# Substitutions in a minibinder against a GatB/YqeY domain-containing protein

The binder covered a mostly helical surface of a GatB/YqeY domain-containing protein from the Bacteroidota/Chlorobiota group. Lysines and arginines lined one part of this surface, nonpolar side chains and glutamines formed another, and a polar region brought acidic and basic residues close together.

Target sequence, possibly one domain of the full protein: MSLKQSIEAEIKNAMRSKDKDRLRALRSIKSMIMLEETKGSEKGMTEDEEIKLLTKAAKQRRDSLEIYEQQGREDLAATEQSELDIINEFLPKQLSEEELEGELKAIITEVGAEGPKDMGKVMGVATKKLAGKADGKMISQKVKQLLS

Starting minibinder, 75 residues: MSEERKEAFRNAALEILQLAKDMGADEAEFLENELHLVERARLLGAANLGVDDYDEIDEEAEARIFREVMAEVLQ

Co-folded model of the target and the binder:
Amino acid sequence: MSLKQSIEAEIKNAMRSKDKDRLRALRSIKSMIMLEETKGSEKGMTEDEEIKLLTKAAKQRRDSLEIYEQQGREDLAATEQSELDIINEFLPKQLSEEELEGELKAIITEVGAEGPKDMGKVMGVATKKLAGKADGKMISQKVKQLLS
Amino acid sequence: MSEERKEAFRNAALEILQLAKDMGADEAEFLENELHLVERARLLGAANLGVDDYDEIDEEAEARIFREVMAEVLQ
């Protein structure tokens, strides 16, 4: 089942349960899918494109969450957290910091990376292997730390 | 879309974009995230009026107002 089909089915379920936060998150994802379709990807999205779309949607909520927490707006932050949790239901299981470090150390060993000059080599493998399982900024920060 | 809803949307967009700018967002980030930011302004504006954010959606008016507010914030 494609992401679009899953989202449409979940919208119907959320309407029946009157879950407004869930409906908002799902309709936001559907709108992003429709926008991608107008950018010339009319033949549908690949699985990698679906993961990238969902990752962007999650990052948007994390960024908004940070803003509202910094401004003391806990009511709005709770809404952002709720939508983030819903979006994460459609992504692969997220890695903990410890799990991410373990995966990156294994990749560093696998590719024979020895220092900062090898960062591109590690990132090429890590980005592909860990797509949708961790924030890209966190991956790059941890790789940089490990190669120091 | 009623004038009351337009004003609430405008005020919400202004608050959201000003906060984001104060935290370092620039024009490229506003444009890249336009769809999301419009949805947040709709949600906040509706919440401030005590109405359902799914009622009276007017995407054309919202897009126009959003771009006007973005230009004001970035001046």
């Amino acid at each position: 089942m494609s992401l679009k089909q899953s989202i449409e089915a979940e919208i119907k379920n959320a309407m029946r349960s009157k879950d407004k936060d869930r409906l908002r998150a799902l309709r936001s994802i559907k709108s992003m899918i429709m926008l991608e379709e107008t950018k010339g990807s009319e033949k549908g999205m690949t699985e990698d494109e679906e993961i990238k779309l969902l990752t962007k949607a999650a990052k948007q909520r994390r960024d908004s969450l940070e803003i509202y927490e910094q401004q003391g707006r806990e009511d709005l932050a709770a809404t952002e957290q709720s939508e983030l949790d819903i979006i994460n239901e459609f992504l692969p299981k997220q890695l903990s910091e410890e799990e991410l470090e373990g995966e990156l150390k294994a990749i560093i060993t696998e590719v024979g990376a020895e220092g900062p000059k090898d960062m591109g080599k590690v990132m090429g493998v890590a980005t592909k292997k860990l797509a949708g399982k961790a924030d890209g900024k966190m991956i790059s920060q941890k790789v940089k730390q490990l190669l120091s | 879309m009623s004038e009351e809803r337009k004003e609430a949307f405008r005020n919400a967009a202004l608050e959201i974009l000003q906060l984001a700018k104060d935290m370092g967002a620039d024009e490229a980030e506003f444009l890249e995230n336009e769809l999301h930011l419009v949805e947040r302004a709709r949600l906040l504006g509706a919440a401030n009026l005590g109405v359902d954010d799914y009622d009276e959606i007017d995407e054309e008016a919202e897009a126009r107002i959003f771009r006007e507010v973005m230009a004001e914030v970035l001046q």

In the starting design, helix 1 laid L19 and M23 against the target's I67, Q70 and Q71, and paired E15 with target R73. Helix 2 supplied most of the interface, from E32 to L44, while the loop residues D52 and D53 formed salt bridges with target K20 and R24.

All structures and outcomes here were computed predictions, with nothing measured at the bench. Each variant was compared with its parent, the best design up to that point, and substitutions always refer to the binder.

## Variant 1: A12L/Y54S

Predicted affinity decreased with A12L/Y54S. Position 12 in helix 1 had no lasting contact as either alanine or leucine. In the loop, Y54 had grazed target K20, R24 and R27, and serine lost these contacts, although binder L44 gained packing against target Y68. Removing the ring may have been costly, but the two effects could not be separated.

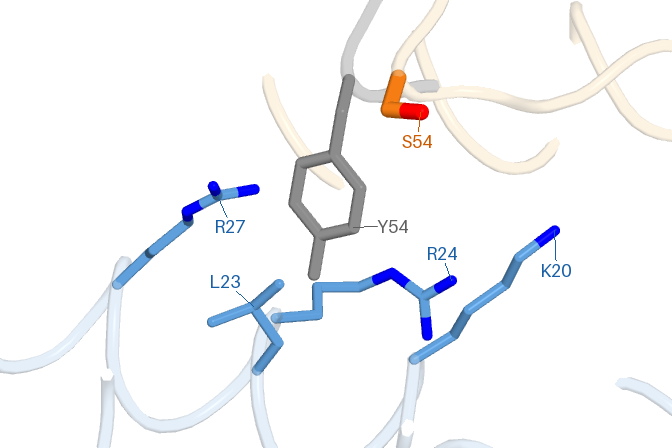
Y54S, with the old side chain in gray, the new one in orange, and target K20, L23, R24 and R27 in blue. Only one of the repeated predictions is pictured each time, with dashes for its possible hydrogen bonds; only those that persist from model to model count as bonds in the text.

## Variant 2: R40Y

R40Y was predicted to be severely damaging. In helix 2, R40 had formed salt bridges with target E80 and E83, despite lying near the positive charges of target R24 and R61. With tyrosine, the binder could not be placed reliably. A rigid aromatic ring probably fitted poorly among these charged side chains.

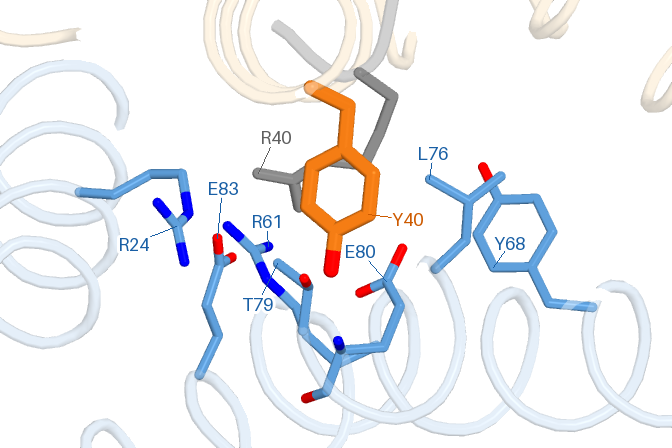
R40Y among target R24, R61, Y68, L76, T79, E80 and E83.

## Variant 3: R40D/D52Q

The R40D/D52Q variant was predicted to bind far more weakly. It removed the arginine that paired with target E80 and E83 and the loop aspartate that paired with target K20, and no dependable binding geometry emerged. Repulsion between D40 and the target glutamates was a plausible cause, though D52Q may have contributed.

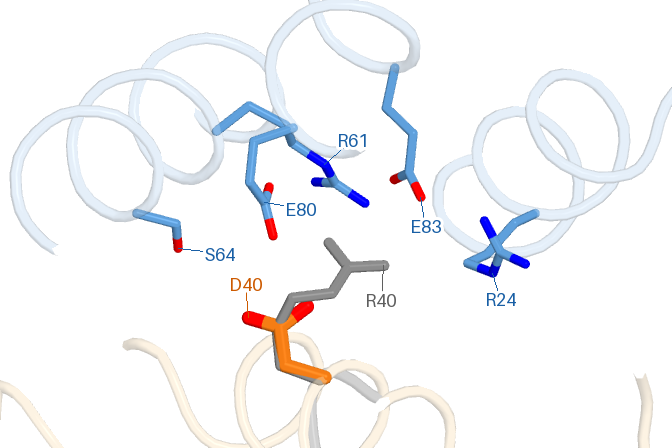
R40D, laid onto the parent's pose, with target R24, R61, S64, E80 and E83.

## Variant 4: E29Y

With E29Y, predicted affinity increased. The glutamate in helix 2 had made no persistent contact, and tyrosine only brushed target D63. So light a contact did not explain the gain, although removing a negative charge near D63 may have helped. This variant became the parent.

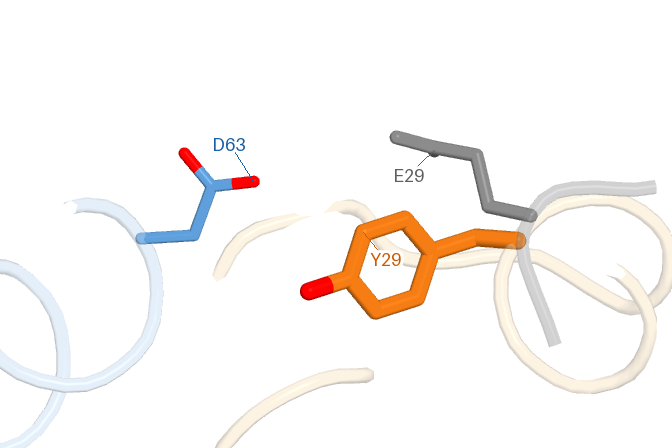
E29Y beside target D63.

## Variant 5: Y54W

Y54W lowered predicted affinity. In the new parent, Y54 hydrogen-bonded to the backbone of target K20 and R24 and rested against L23 and R27. Tryptophan kept none of this, and the neighboring salt bridge from binder D53 to target R24 also disappeared. The site appeared to suit the size and hydroxyl group of tyrosine, which was retained.

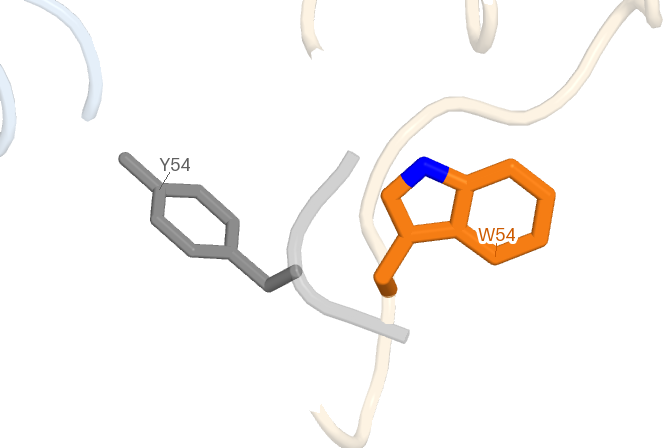
Y54W, with the parent laid onto the new pose and no target residue near enough to be drawn.

## Variant 6: M23H

M23H was predicted to be tolerated, with little change in affinity. Like methionine, histidine lay against target I67 and Q70, and it added a hydrogen bond to Q70. Elsewhere, binder Y54 lost its packing with target L23 and its bond to the R24 backbone. These changes may have offset one another, and the parent kept M23.

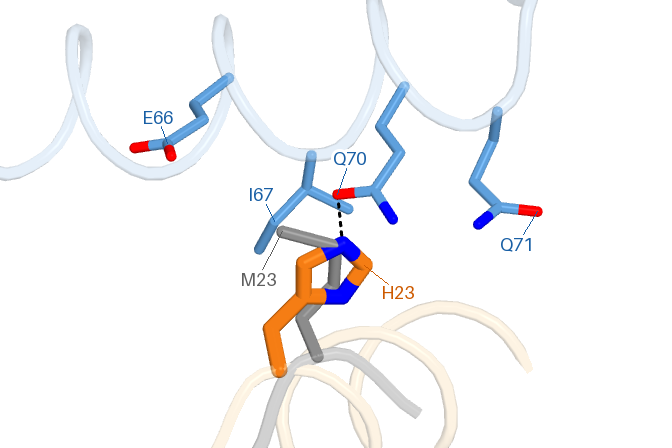
M23H with target E66, I67, Q70 and Q71.

## Variant 7: E32W

Predicted affinity fell sharply with E32W. The helix 2 glutamate had packed against target K56 and formed a salt bridge with it, whereas the variant had no well-defined position on the target. Lost charge pairing, the bulk of the indole, or both could have been responsible.

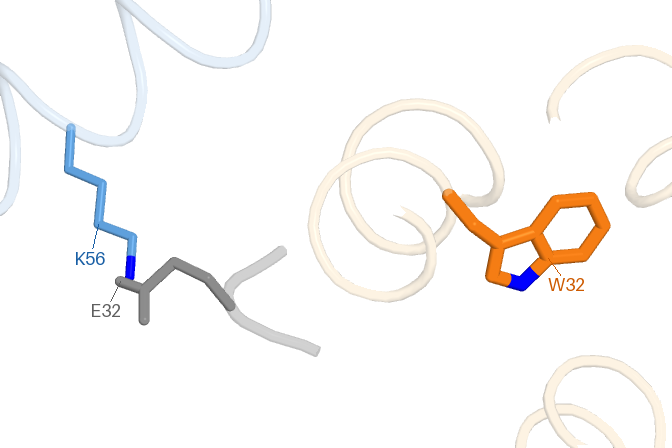
E32W, laid onto the parent's pose, beside target K56.

## Variant 8: L19M

The L19M variant was predicted to bind more tightly. In the parent, L19 in helix 1 sat against target Y68 and Q71, and methionine kept the same partners, while binder Y54 lost its packing with target L23. The contacts gave no clear reason for the gain, though an unbranched, flexible chain may have followed the surface better. L19M was carried forward with E29Y.

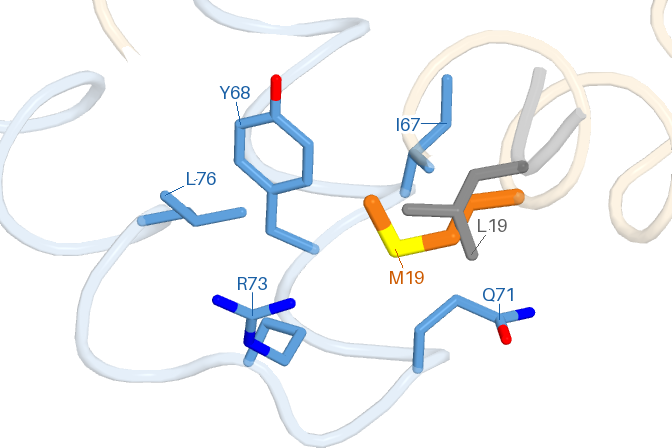
L19M with target I67, Y68, Q71, R73 and L76.

## Variant 9: M19E/H36Y

M19E/H36Y was predicted to be damaging. Glutamate at 19 exchanged packing against target Y68 and Q71 for a hydrogen bond to Q71. In helix 2, Y36 preserved histidine's contacts with target Q60, R61 and S64 and added a hydrogen bond to E80. The parent's packing of M23 against target E66 and its hydrogen bond from Y29 to target D63 were lost. A charge on the partly nonpolar patch at Y68 was a possible cause, but neither substitution was tested alone.

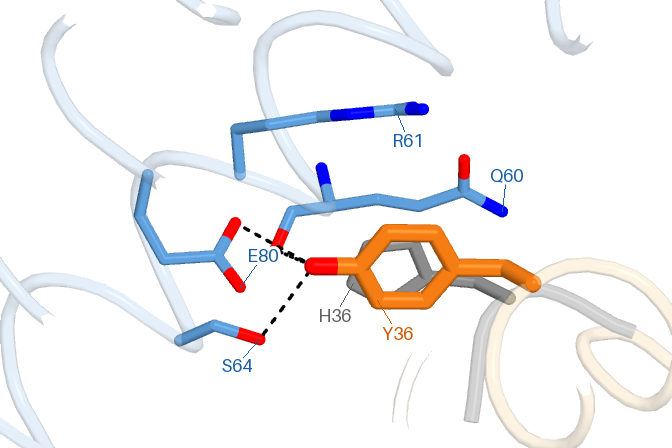
H36Y with target Q60, R61, S64 and E80.

## Variant 10: L35Y

L35Y left predicted affinity about the same. The binder's L35, in helix 2, had only skimmed the target's own L35. Tyrosine instead packed against target S31 and hydrogen-bonded to it. The new bond may have done little more than replace bonds to water, and the substitution was not kept.

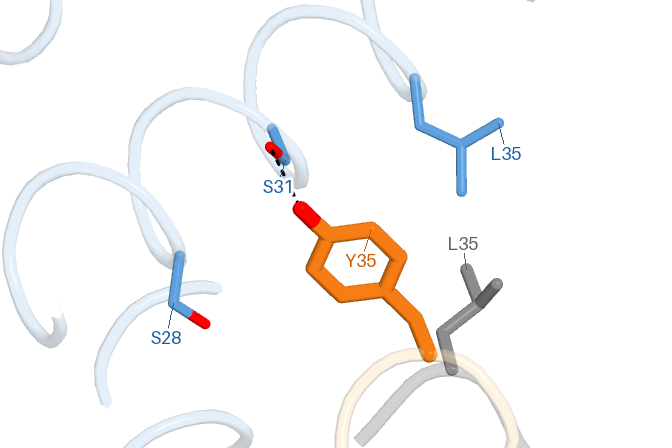
Binder L35Y with target S28, S31 and L35.

## Variant 11: H36Q

The H36Q variant was predicted to bind about as tightly as the parent. Histidine had packed against target Q60 and R61 and hydrogen-bonded to S64 and the Q60 backbone. Glutamine replaced these contacts with a hydrogen bond to R61. Binder E39 lost its salt bridge to R61, and binder M23 and Y29 lost their contacts with target E66 and D63. Another neutral, polar side chain apparently sufficed, but H36 stayed.

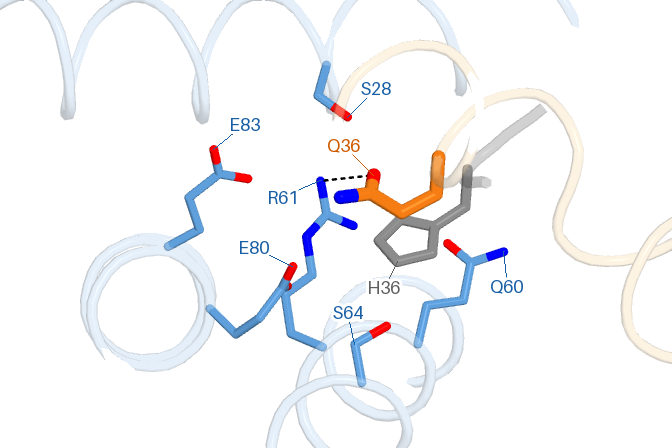
H36Q with target S28, Q60, R61, S64, E80 and E83.

## Variant 12: H36D

H36D caused a large decrease in predicted affinity. Aspartate still touched target Q60 and formed a salt bridge with R61, but lost histidine's hydrogen bonds and its packing against R61. Binder Y29 lost its bond to target D63, and binder R40 and D53 both disengaged from target R24. A short carboxylate may have been costly to bury near target E80, even with an arginine to pair with.

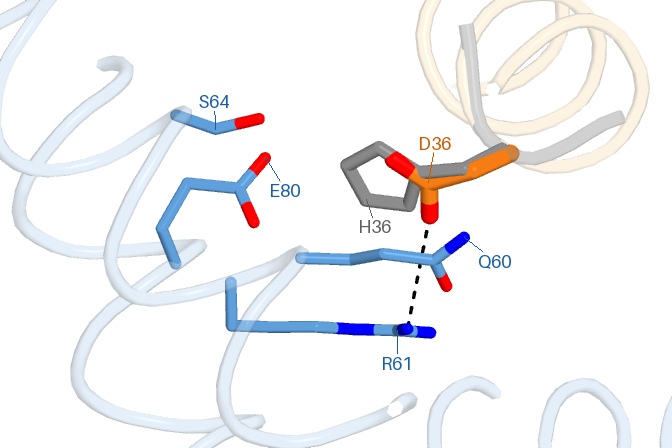
H36D with target Q60, R61, S64 and E80.

## Variant 13: N33D

N33D was predicted to be tolerated, without a clear gain. Aspartate kept this helix 2 position's hydrogen bond to target Q60 and added packing there, but brought a negative charge near target D63. Binder M19 and H36 gained contacts with target R73 and E80, while binder M23, Y29 and H36 lost those with target E66, D63 and the Q60 backbone, respectively. The changes seemed to balance, and N33 was retained.

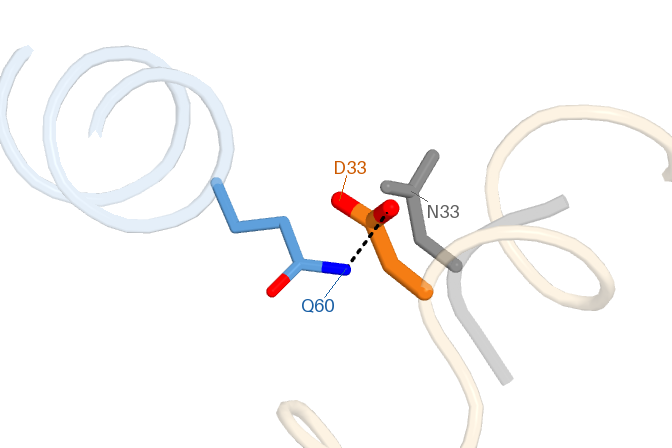
N33D beside target Q60.

## Variant 14: E32W

In the parent that now carried L19M, E32W was predicted to bind far more weakly. It removed the glutamate that paired with target K56, and the binder's placement was again uncertain. The agreement between two parents suggested that tryptophan was a poor match for this position.

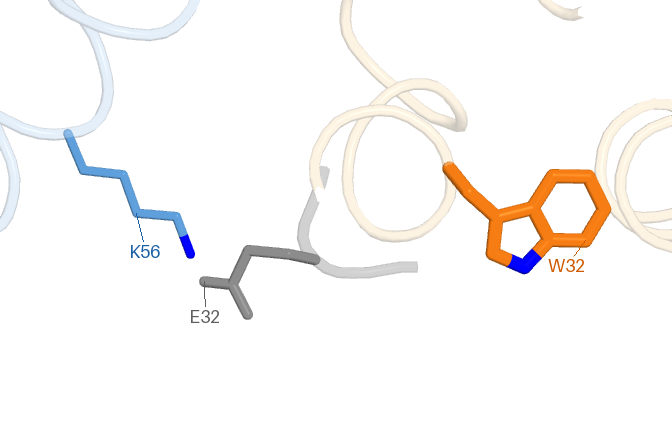
E32W, superimposed on the parent's pose, with target K56.

## Variant 15: E32G/H36W

Predicted affinity decreased with E32G/H36W. Glycine gave up the salt bridge to target K56. W36 lay against target Q60, R61 and E80 and kept the hydrogen bond to S64, but not the one to the Q60 backbone. Binder Y29 and E39 lost their links to target D63 and R61. Neither substitution could be blamed alone, but the smaller penalty than with E32W hinted that bulk at 32 mattered beyond the loss of charge.

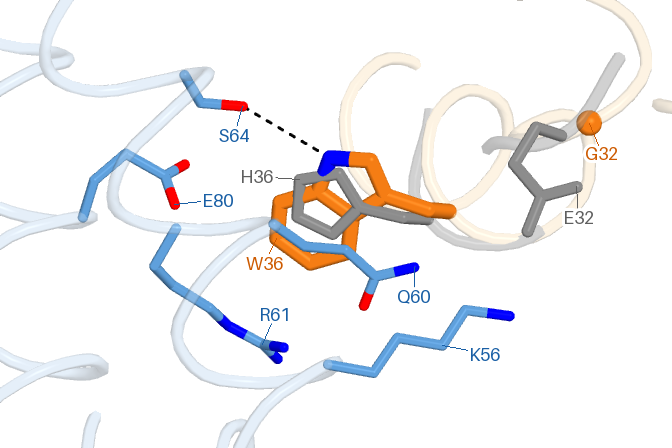
H36W and E32G with target K56, Q60, R61, S64 and E80.

## Variant 16: R40N/D53E

R40N/D53E was predicted to be advantageous. Asparagine replaced arginine's salt bridges to target E80 and E83 with hydrogen bonds to Y68 and E80, and removed the positive charge near target R24 and R61. In the loop, E53 preserved the salt bridge to R24. Binder M19 and L35 gained packing against target R73 and S31, and H36 gained a hydrogen bond to target R61 while losing that to the Q60 backbone. Binder M23 and Y29 lost their contacts with target E66 and D63.

Relief of repulsion at 40 was a reasonable explanation, but the longer reach of E53 could also have helped. Both substitutions were kept.

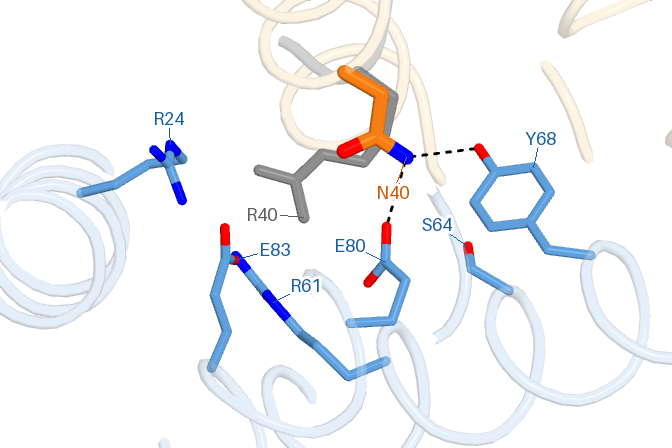
R40N with target R24, R61, S64, Y68, E80 and E83.

## The design with L19M/E29Y/R40N/D53E

Variant 16 was the best of the series. It was predicted to bind far more tightly than the starting design, and its interface was modelled with confidence.

Final sequence: MSEERKEAFRNAALEILQMAKDMGADEAYFLENELHLVENARLLGAANLGVDEYDEIDEEAEARIFREVMAEVLQ

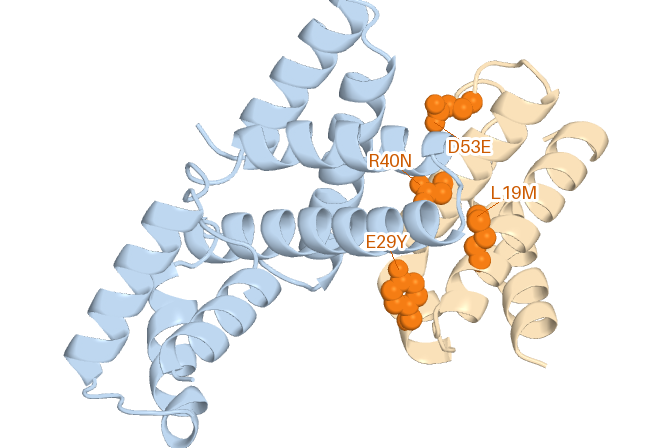
The whole final complex, with the target in pale blue, the binder in pale orange and the side chains that differ from the start as orange spheres.

## What the predictions favored for this target

Binder helix 2 carried most of the interface. N33 bonded to target Q60, H36 to R61 and E80, E39 to S28 and R61, and N40 to Y68 and E80. Binder L35 added packing against target S31 and M32, and binder L43 against R24 and T79. Where the target mixed positive and negative charges, the predictions favored neutral, polar side chains of modest size: histidine or glutamine at 36, and asparagine at 40, which was tested only together with D53E. Tyrosine was preferred to glutamate at 29, despite making no lasting contact in the final complex.

On helix 1, the predictions favored methionine at 19 against target Y68, Q71 and R73, and accepted methionine or histidine at 23. Binder E15 paired with target R73 but was never varied. In the loop, the best design presented an acidic residue at 53 to target R24 and tyrosine at 54 to target R27.

The substitutions most clearly disfavored were tryptophan at 32, aspartate at 36 and tyrosine at 40, followed by tryptophan at 54. Glutamate remained the safest choice at 32, although its salt bridge to target K56 was absent from the final interface. Aspartate at 40, glutamate at 19, glycine at 32, serine at 54 and larger aromatics at 36 appeared only in pairs predicted to bind more weakly, so the evidence against each was less direct. An added hydrogen bond or salt bridge was not enough on its own to raise predicted affinity on this surface.